# Shaping a minibinder for a phage tail tube assembly chaperone

A tyrosine stands out as the only aromatic residue in a mostly helical site on our target, the phage tail tube assembly chaperone from Liquorilactobacillus nagelii.

Target sequence: MKILQKEFSSKSFEVKASNKNMRKAYKMQLVMAKAGDIEGKEPVLQIQQALDVTNQLVDFISSVLKLDDDQLEKLDDLESEKTIKIANHIILRLMGLTDQQIKESEEEQKKEEKK

Starting minibinder, 92 residues: SSSSSSEEARARLAKARSDVDDNIDFLFGLVDKRAEEGDDEETKDLSEKIEHARELADIVFDALEKNPDKKSQLFALEVIEMRIRVLLKQLQ

Co-folded model of the target and the binder:
Amino acid sequence: MKILQKEFSSKSFEVKASNKNMRKAYKMQLVMAKAGDIEGKEPVLQIQQALDVTNQLVDFISSVLKLDDDQLEKLDDLESEKTIKIANHIILRLMGLTDQQIKESEEEQKKEEKK
Amino acid sequence: SSSSSSEEARARLAKARSDVDDNIDFLFGLVDKRAEEGDDEETKDLSEKIEHARELADIVFDALEKNPDKKSQLFALEVIEMRIRVLLKQLQ
Repeated sequence: MKILQKEFSSKSFEVKASNKNMRKAYKMQLVMAKAGDIEGKEPVLQIQQALDVTNQLVDFISSVLKLDDDQLEKLDDLESEKTIKIANHIILRLMGLTDQQIKESEEEQKKEEKK
Repeated sequence: SSSSSSEEARARLAKARSDVDDNIDFLFGLVDKRAEEGDDEETKDLSEKIEHARELADIVFDALEKNPDKKSQLFALEVIEMRIRVLLKQLQ
């Protein structure tokens, strides 16, 4: 499949829904879900978890898109929220959603937020 | 009324959790029908995807019940709900 991430390239990345990439996507979702259970942890554990999540997000994006050194530098410069959104887009595409389905779902959720 | 903002957020969360649980149960019902038709490999793969979504949803909703405004968890919930919608369309 082809995935476009304009932050890294004007050309789409060729991505396979391989068993390896699917395992990465499922694990990344679990990592992000567990990251929300940070409240009440000791400060050292909170910092360690934040570093682990950040490293895993960068590793996931770079390994699935096969970023070169220049593209990895661009990824390292991104804000956390943007990095999470990019990872989630890749995950949804790997799980079979089209760009159109993702756009439609995002528009529906924006309408719900305004209420 | 005076605490309606916090009460509304919790009500929306509880409804969202109930809707996800109902959709997950419905998806498992659809997979059970397909399994009776003899598509064992496809139904096994579908069951694993649905179970993974269920496990994620439990983790995310538990976290949101502690902190309903946590943006990272709202994004995670968004992704789970999108996965469920696509599965519902594919299996019906």

All structures and outcomes here are computed, and none has been checked by experiment. Each step alters the template, meaning the best design so far, and is compared with it. Changes always refer to binder residues.

## Step 1: L56Q

Does L56Q strengthen binding to the target?

Prediction: No, binding gets much weaker. L56, in binder helix 2, rests against target Q29 and L30. With glutamine, no reliable bound arrangement emerges, suggesting that this spot needs a nonpolar side chain.

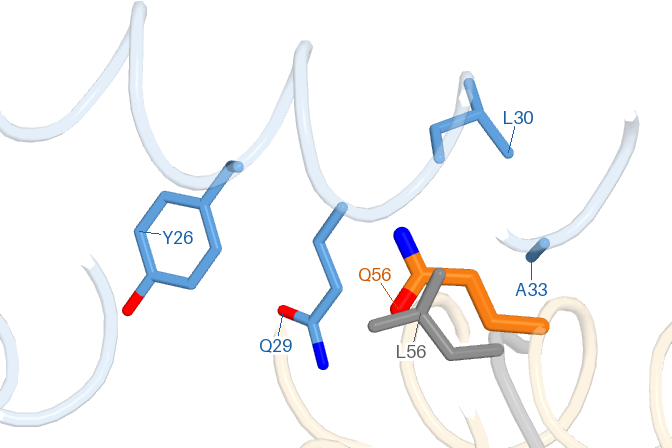
L56Q, with the old side chain in gray, the new one in orange, and target Y26, Q29, L30 and A33 in blue. These views use one predicted model apiece and draw its polar contacts as dashes; the text follows the consensus of the predictions, so the two can differ.

## Step 2: H52F, A63T and Q73H

Is the variant with H52F, A63T and Q73H going to bind worse?

Prediction: Yes, far worse. In helix 2, binder H52 hydrogen-bonds to the backbone of target Y26, and binder A63 meets target G36. In helix 3, binder Q73 bonds to the backbone of target M32 and A33. The variant's placement is uncertain. Disrupted hydrogen bonds may contribute, but no change is isolated.

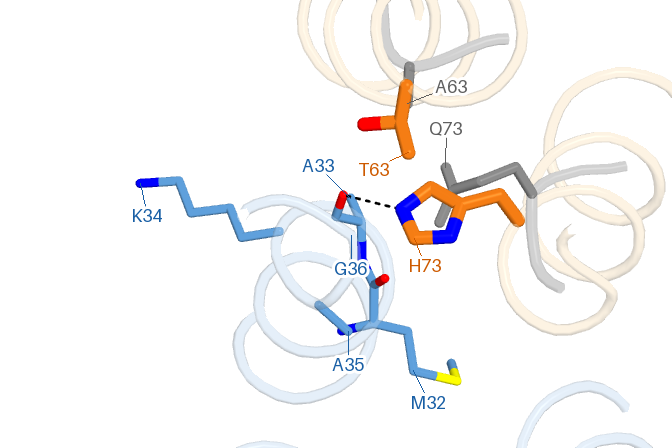
Q73H and A63T beside target residues M32 through G36.

## Step 3: K49M, V60A and R83M

How does the variant with K49M, V60A and R83M compare with the template?

Prediction: It probably underperforms by a wide margin. In helix 2, binder K49 grazes target Y26 and binder V60 touches target A33. Binder R83, in helix 3, hydrogen-bonds to target Q29 and lies against M95. The variant has no dependable fit, perhaps because it gives up both packing and a polar link.

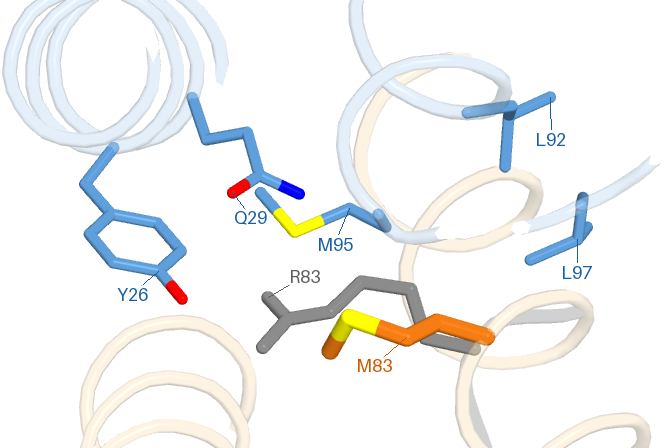
R83M with target Y26, Q29, L92, M95 and L97.

## Step 4: M82Q

Would the M82Q variant outcompete the template?

Prediction: No, plausibly it would lose badly. Binder M82, in helix 3, contacts target L92, S105 and E106. Glutamine is similar in length but polar, and leaves the complex poorly defined. This particular template may depend on methionine's nonpolar contact.

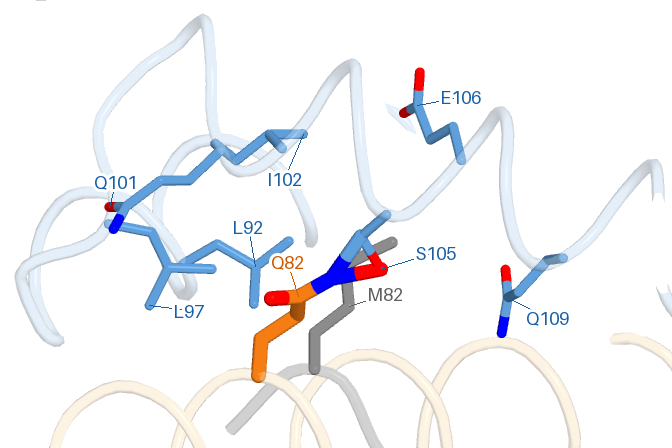
M82Q among target residues including L92, S105 and E106.

## Step 5: V79I

Does V79I make the binder stick better?

Prediction: No, it makes binding worse. Binder V79, in helix 3, sits against target N88 and L92. The isoleucine variant cannot be placed reliably, possibly because there is little room for an extra carbon.

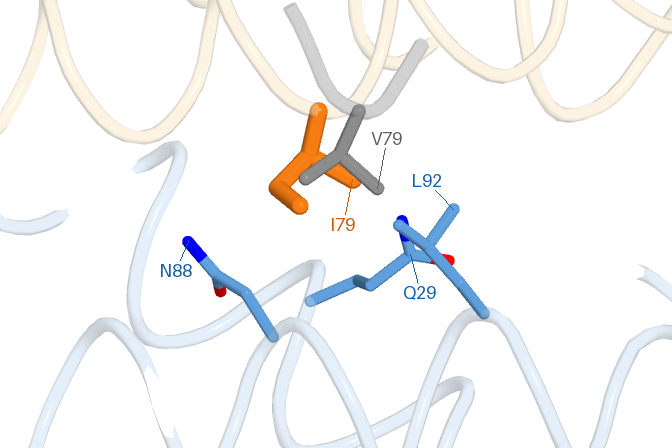
V79I beside target Q29, N88 and L92.

## Step 6: V60F, E78S and V79S

Do V60F, E78S and V79S strengthen binding?

Prediction: No, binding weakens sharply. Binder V60 meets target A33, binder E78 meets target Q109, and binder V79 meets target N88 and L92. No convincing complex results. The new ring could crowd helix 2 while the serines strip packing from helix 3, but these effects cannot be separated.

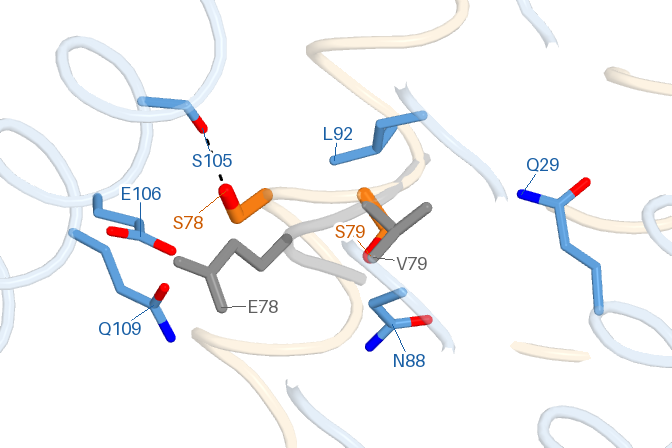
V79S and E78S near target residues including N88, L92 and Q109.

## Step 7: E78L

Is the E78L variant going to bind worse?

Prediction: Yes, much worse. Binder E78, in helix 3, lies against target Q109, whereas the leucine variant has no settled position. Leucine may suit this polar neighbor poorly, though that contact hardly explains so large a loss.

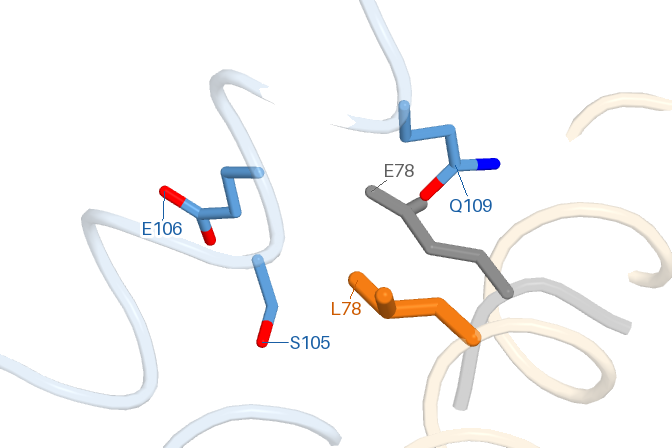
E78L with target S105, E106 and Q109.

## Step 8: R83Y

How does R83Y affect the binder relative to the template?

Prediction: The variant probably outperforms it. Tyrosine gives up arginine's hydrogen bond to target Q29, keeps contact with M95 and reaches L97. An aromatic ring plausibly suits these nonpolar residues better than a charged group does.

Elsewhere, the backbone of binder F75 bonds to target N88, binder M82 reaches target I102, and binder K89 replaces R85 in pairing with target E108. Binder Q73 loses its bond to target M32. R83Y joins the template.

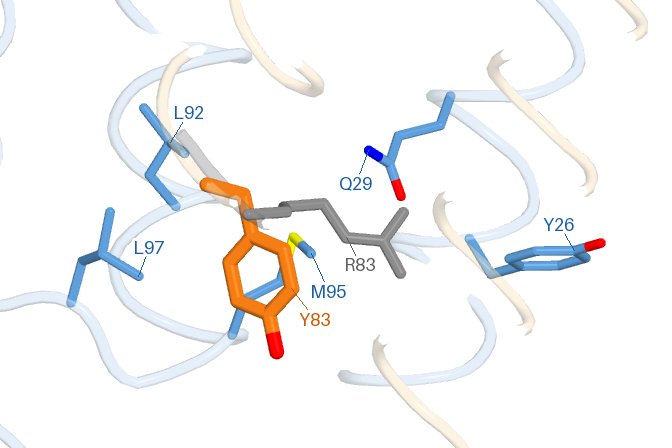
R83Y with target Y26, Q29, L92, M95 and L97.

## Step 9: I59F

Would the I59F variant outcompete the template?

Prediction: No, plausibly it would lose. Binder I59, in helix 2, touches target A33, while phenylalanine meets K34 instead. The ring may be too bulky to settle against the alanine.

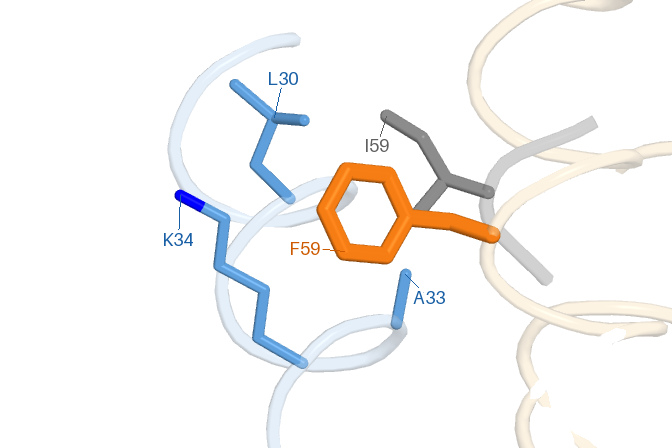
I59F beside target L30, A33 and K34.

## Step 10: L56M, V60L and A76R

Do L56M, V60L and A76R make the binder stick better?

Prediction: No, they make binding far worse. Binder L56 and V60 cover target Q29, L30 and A33, while binder A76, in helix 3, only brushes target M32 and A33. The variant's bound position is unclear. All the replacements are longer, so crowding is a reasonable guess.

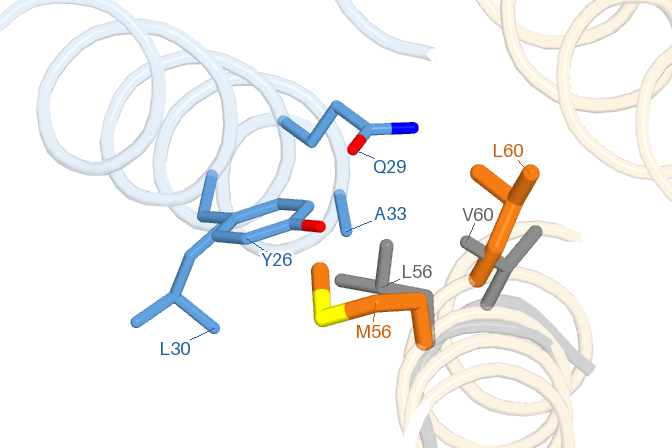
L56M and V60L with target Y26, Q29, L30 and A33.

## Step 11: L56E

Does L56E strengthen binding?

Prediction: No, binding gets far weaker. Glutamate keeps leucine's contact with target Q29 but loses L30, and a restored salt bridge from binder R85 to target E108 does not compensate. As with L56Q, a polar group seems a poor partner for the target leucine.

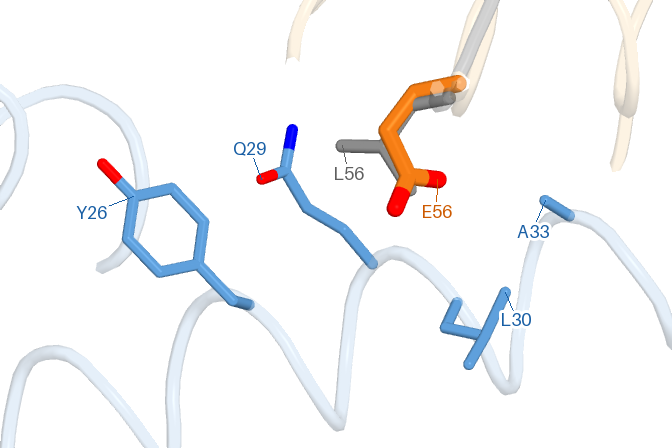
L56E with target Y26, Q29, L30 and A33.

## Step 12: M82Q

With Y83 in the template, is the M82Q variant going to bind worse?

Prediction: No, about equally. Glutamine retains target L92 and S105 but loses L97 and I102. Meanwhile, binder R85 gains contact with target S105 and a salt bridge to E108. This template differs from that of step 4 only by R83Y, so the tyrosine apparently makes position 82 more forgiving. The template keeps methionine.

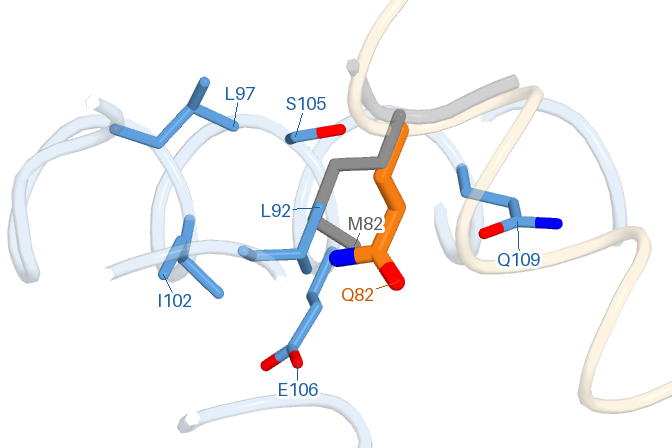
M82Q among target residues including L92, L97, I102 and S105.

## Step 13: Y83N

How does the Y83N variant compare with the template?

Prediction: It probably falls far short. Asparagine still touches target M95 but misses L97, likely being too short and polar to replace the ring. Binder F75, V86 and K89 also lose links to target N88, Q101 and E108, respectively. New contacts from binder A63, Q73 and E78 do not make up the difference.

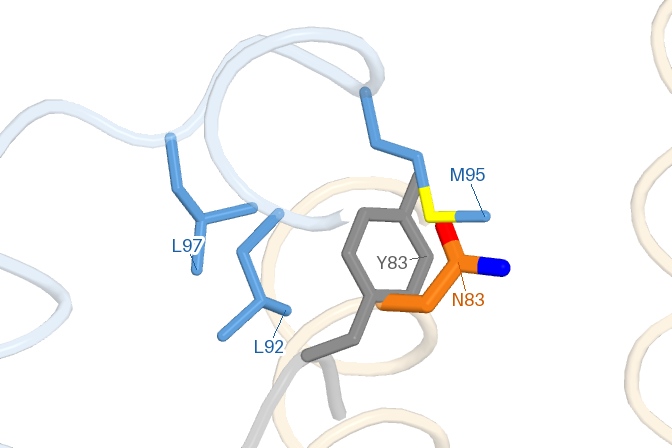
Y83N beside target L92, M95 and L97.

## Step 14: M82I

Would the M82I variant outcompete the template?

Prediction: Yes, plausibly it would. Isoleucine keeps target L92 and S105, exchanging L97 and I102 for E106. Binder E81 gains a hydrogen bond to target Q109, and binder R85 settles against target S105 and E108. The compact, branched side chain may let the neighboring helices fit more closely. M82I is carried forward.

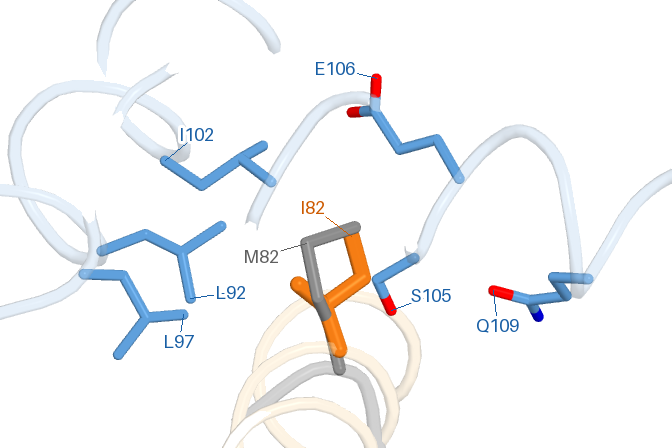
M82I with target L92, L97, I102, S105, E106 and Q109.

## Step 15: D69M

Does D69M make the binder stick better?

Prediction: No, it makes binding much worse. D69 lies in a binder loop without lasting target contact, yet the methionine variant cannot be positioned with certainty. Contacts do not explain this; aspartate might help shape the loop between helices 2 and 3.

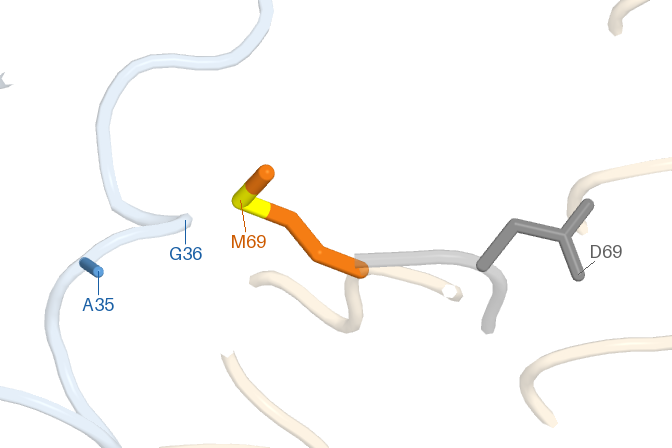
D69M with target A35 and G36.

## Step 16: N67S, Y83G and R85Q

Do N67S, Y83G and R85Q strengthen binding?

Prediction: No, binding weakens greatly. Binder loop residue N67 skims target G36 and E39, binder Y83 covers target M95 and L97, and binder R85 forms salt bridges with target E108 and E112. The variant yields no trustworthy arrangement. Losing the ring, losing the charge and loosening helix 3 with glycine could all contribute.

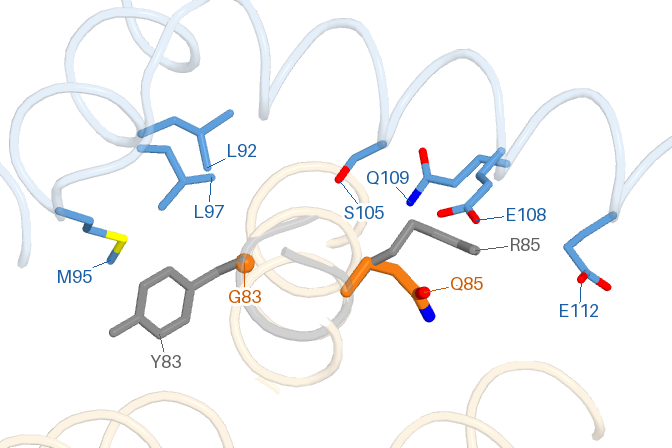
R85Q and Y83G with target residues including M95, L97, E108 and E112.

## Step 17: H52Q, I59V and S72F

Is the variant with H52Q, I59V and S72F going to bind worse?

Prediction: No, better. Binder Q52 stays against target Y26 but lacks the hydrogen bond to Q29 that histidine makes in this template. Binder I59 now meets target K34, whereas valine meets A33. In helix 3, binder S72 only grazes target M32 and A35, while phenylalanine nestles among M32, A35, V53 and I84. Filling that nonpolar pocket is a plausible explanation, though S72F is not tested alone. All three changes are kept.

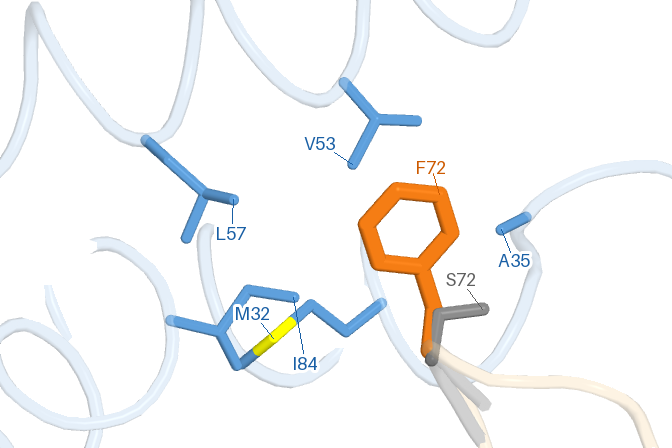
S72F with target M32, A35, V53, L57 and I84.

## The resulting design

The best design carries H52Q, I59V, S72F, M82I and R83Y, and is predicted to bind far better than the starting one, with a well-defined interface.

Final sequence: SSSSSSEEARARLAKARSDVDDNIDFLFGLVDKRAEEGDDEETKDLSEKIEQARELADVVFDALEKNPDKKFQLFALEVIEIYIRVLLKQLQ

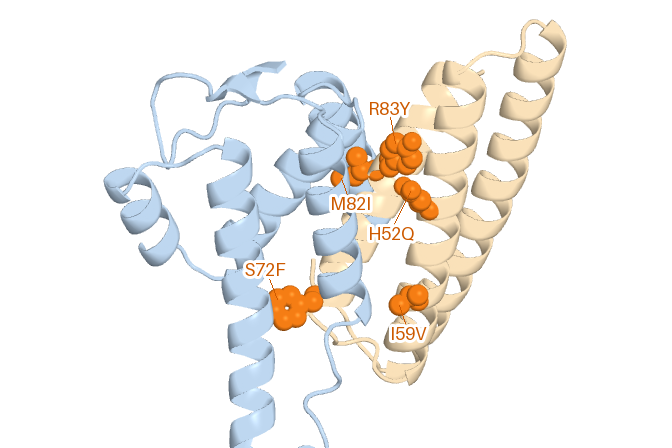
The final complex, with the target pale blue, the binder pale orange, and side chains that differ from the start as orange spheres.

## What this target wants

The predictions favor a nonpolar core built from binder helices 2 and 3. On helix 2, that means leucine at 56 against target L30, and modest side chains such as valine at 59 and 60 against target A33. On helix 3, it means valine at 79 and isoleucine at 82 against target L92, tyrosine at 83 over target M95 and L97, and probably phenylalanine at 72 beside target M32 and I84.

Polar contacts border this core in the modelled complex. Binder Q73 bonds to the target backbone, binder E81 bonds to target Q109, and positively charged binder R85 and K89 face the acidic patch at target E108 and E112.

The predictions argue against polar residues at binder position 56, a bulky ring at 59, extra bulk at 79 and a small side chain at 83. They also favor keeping binder D69 and E78 over the nonpolar replacements tried, even though neither makes extensive contact with the target.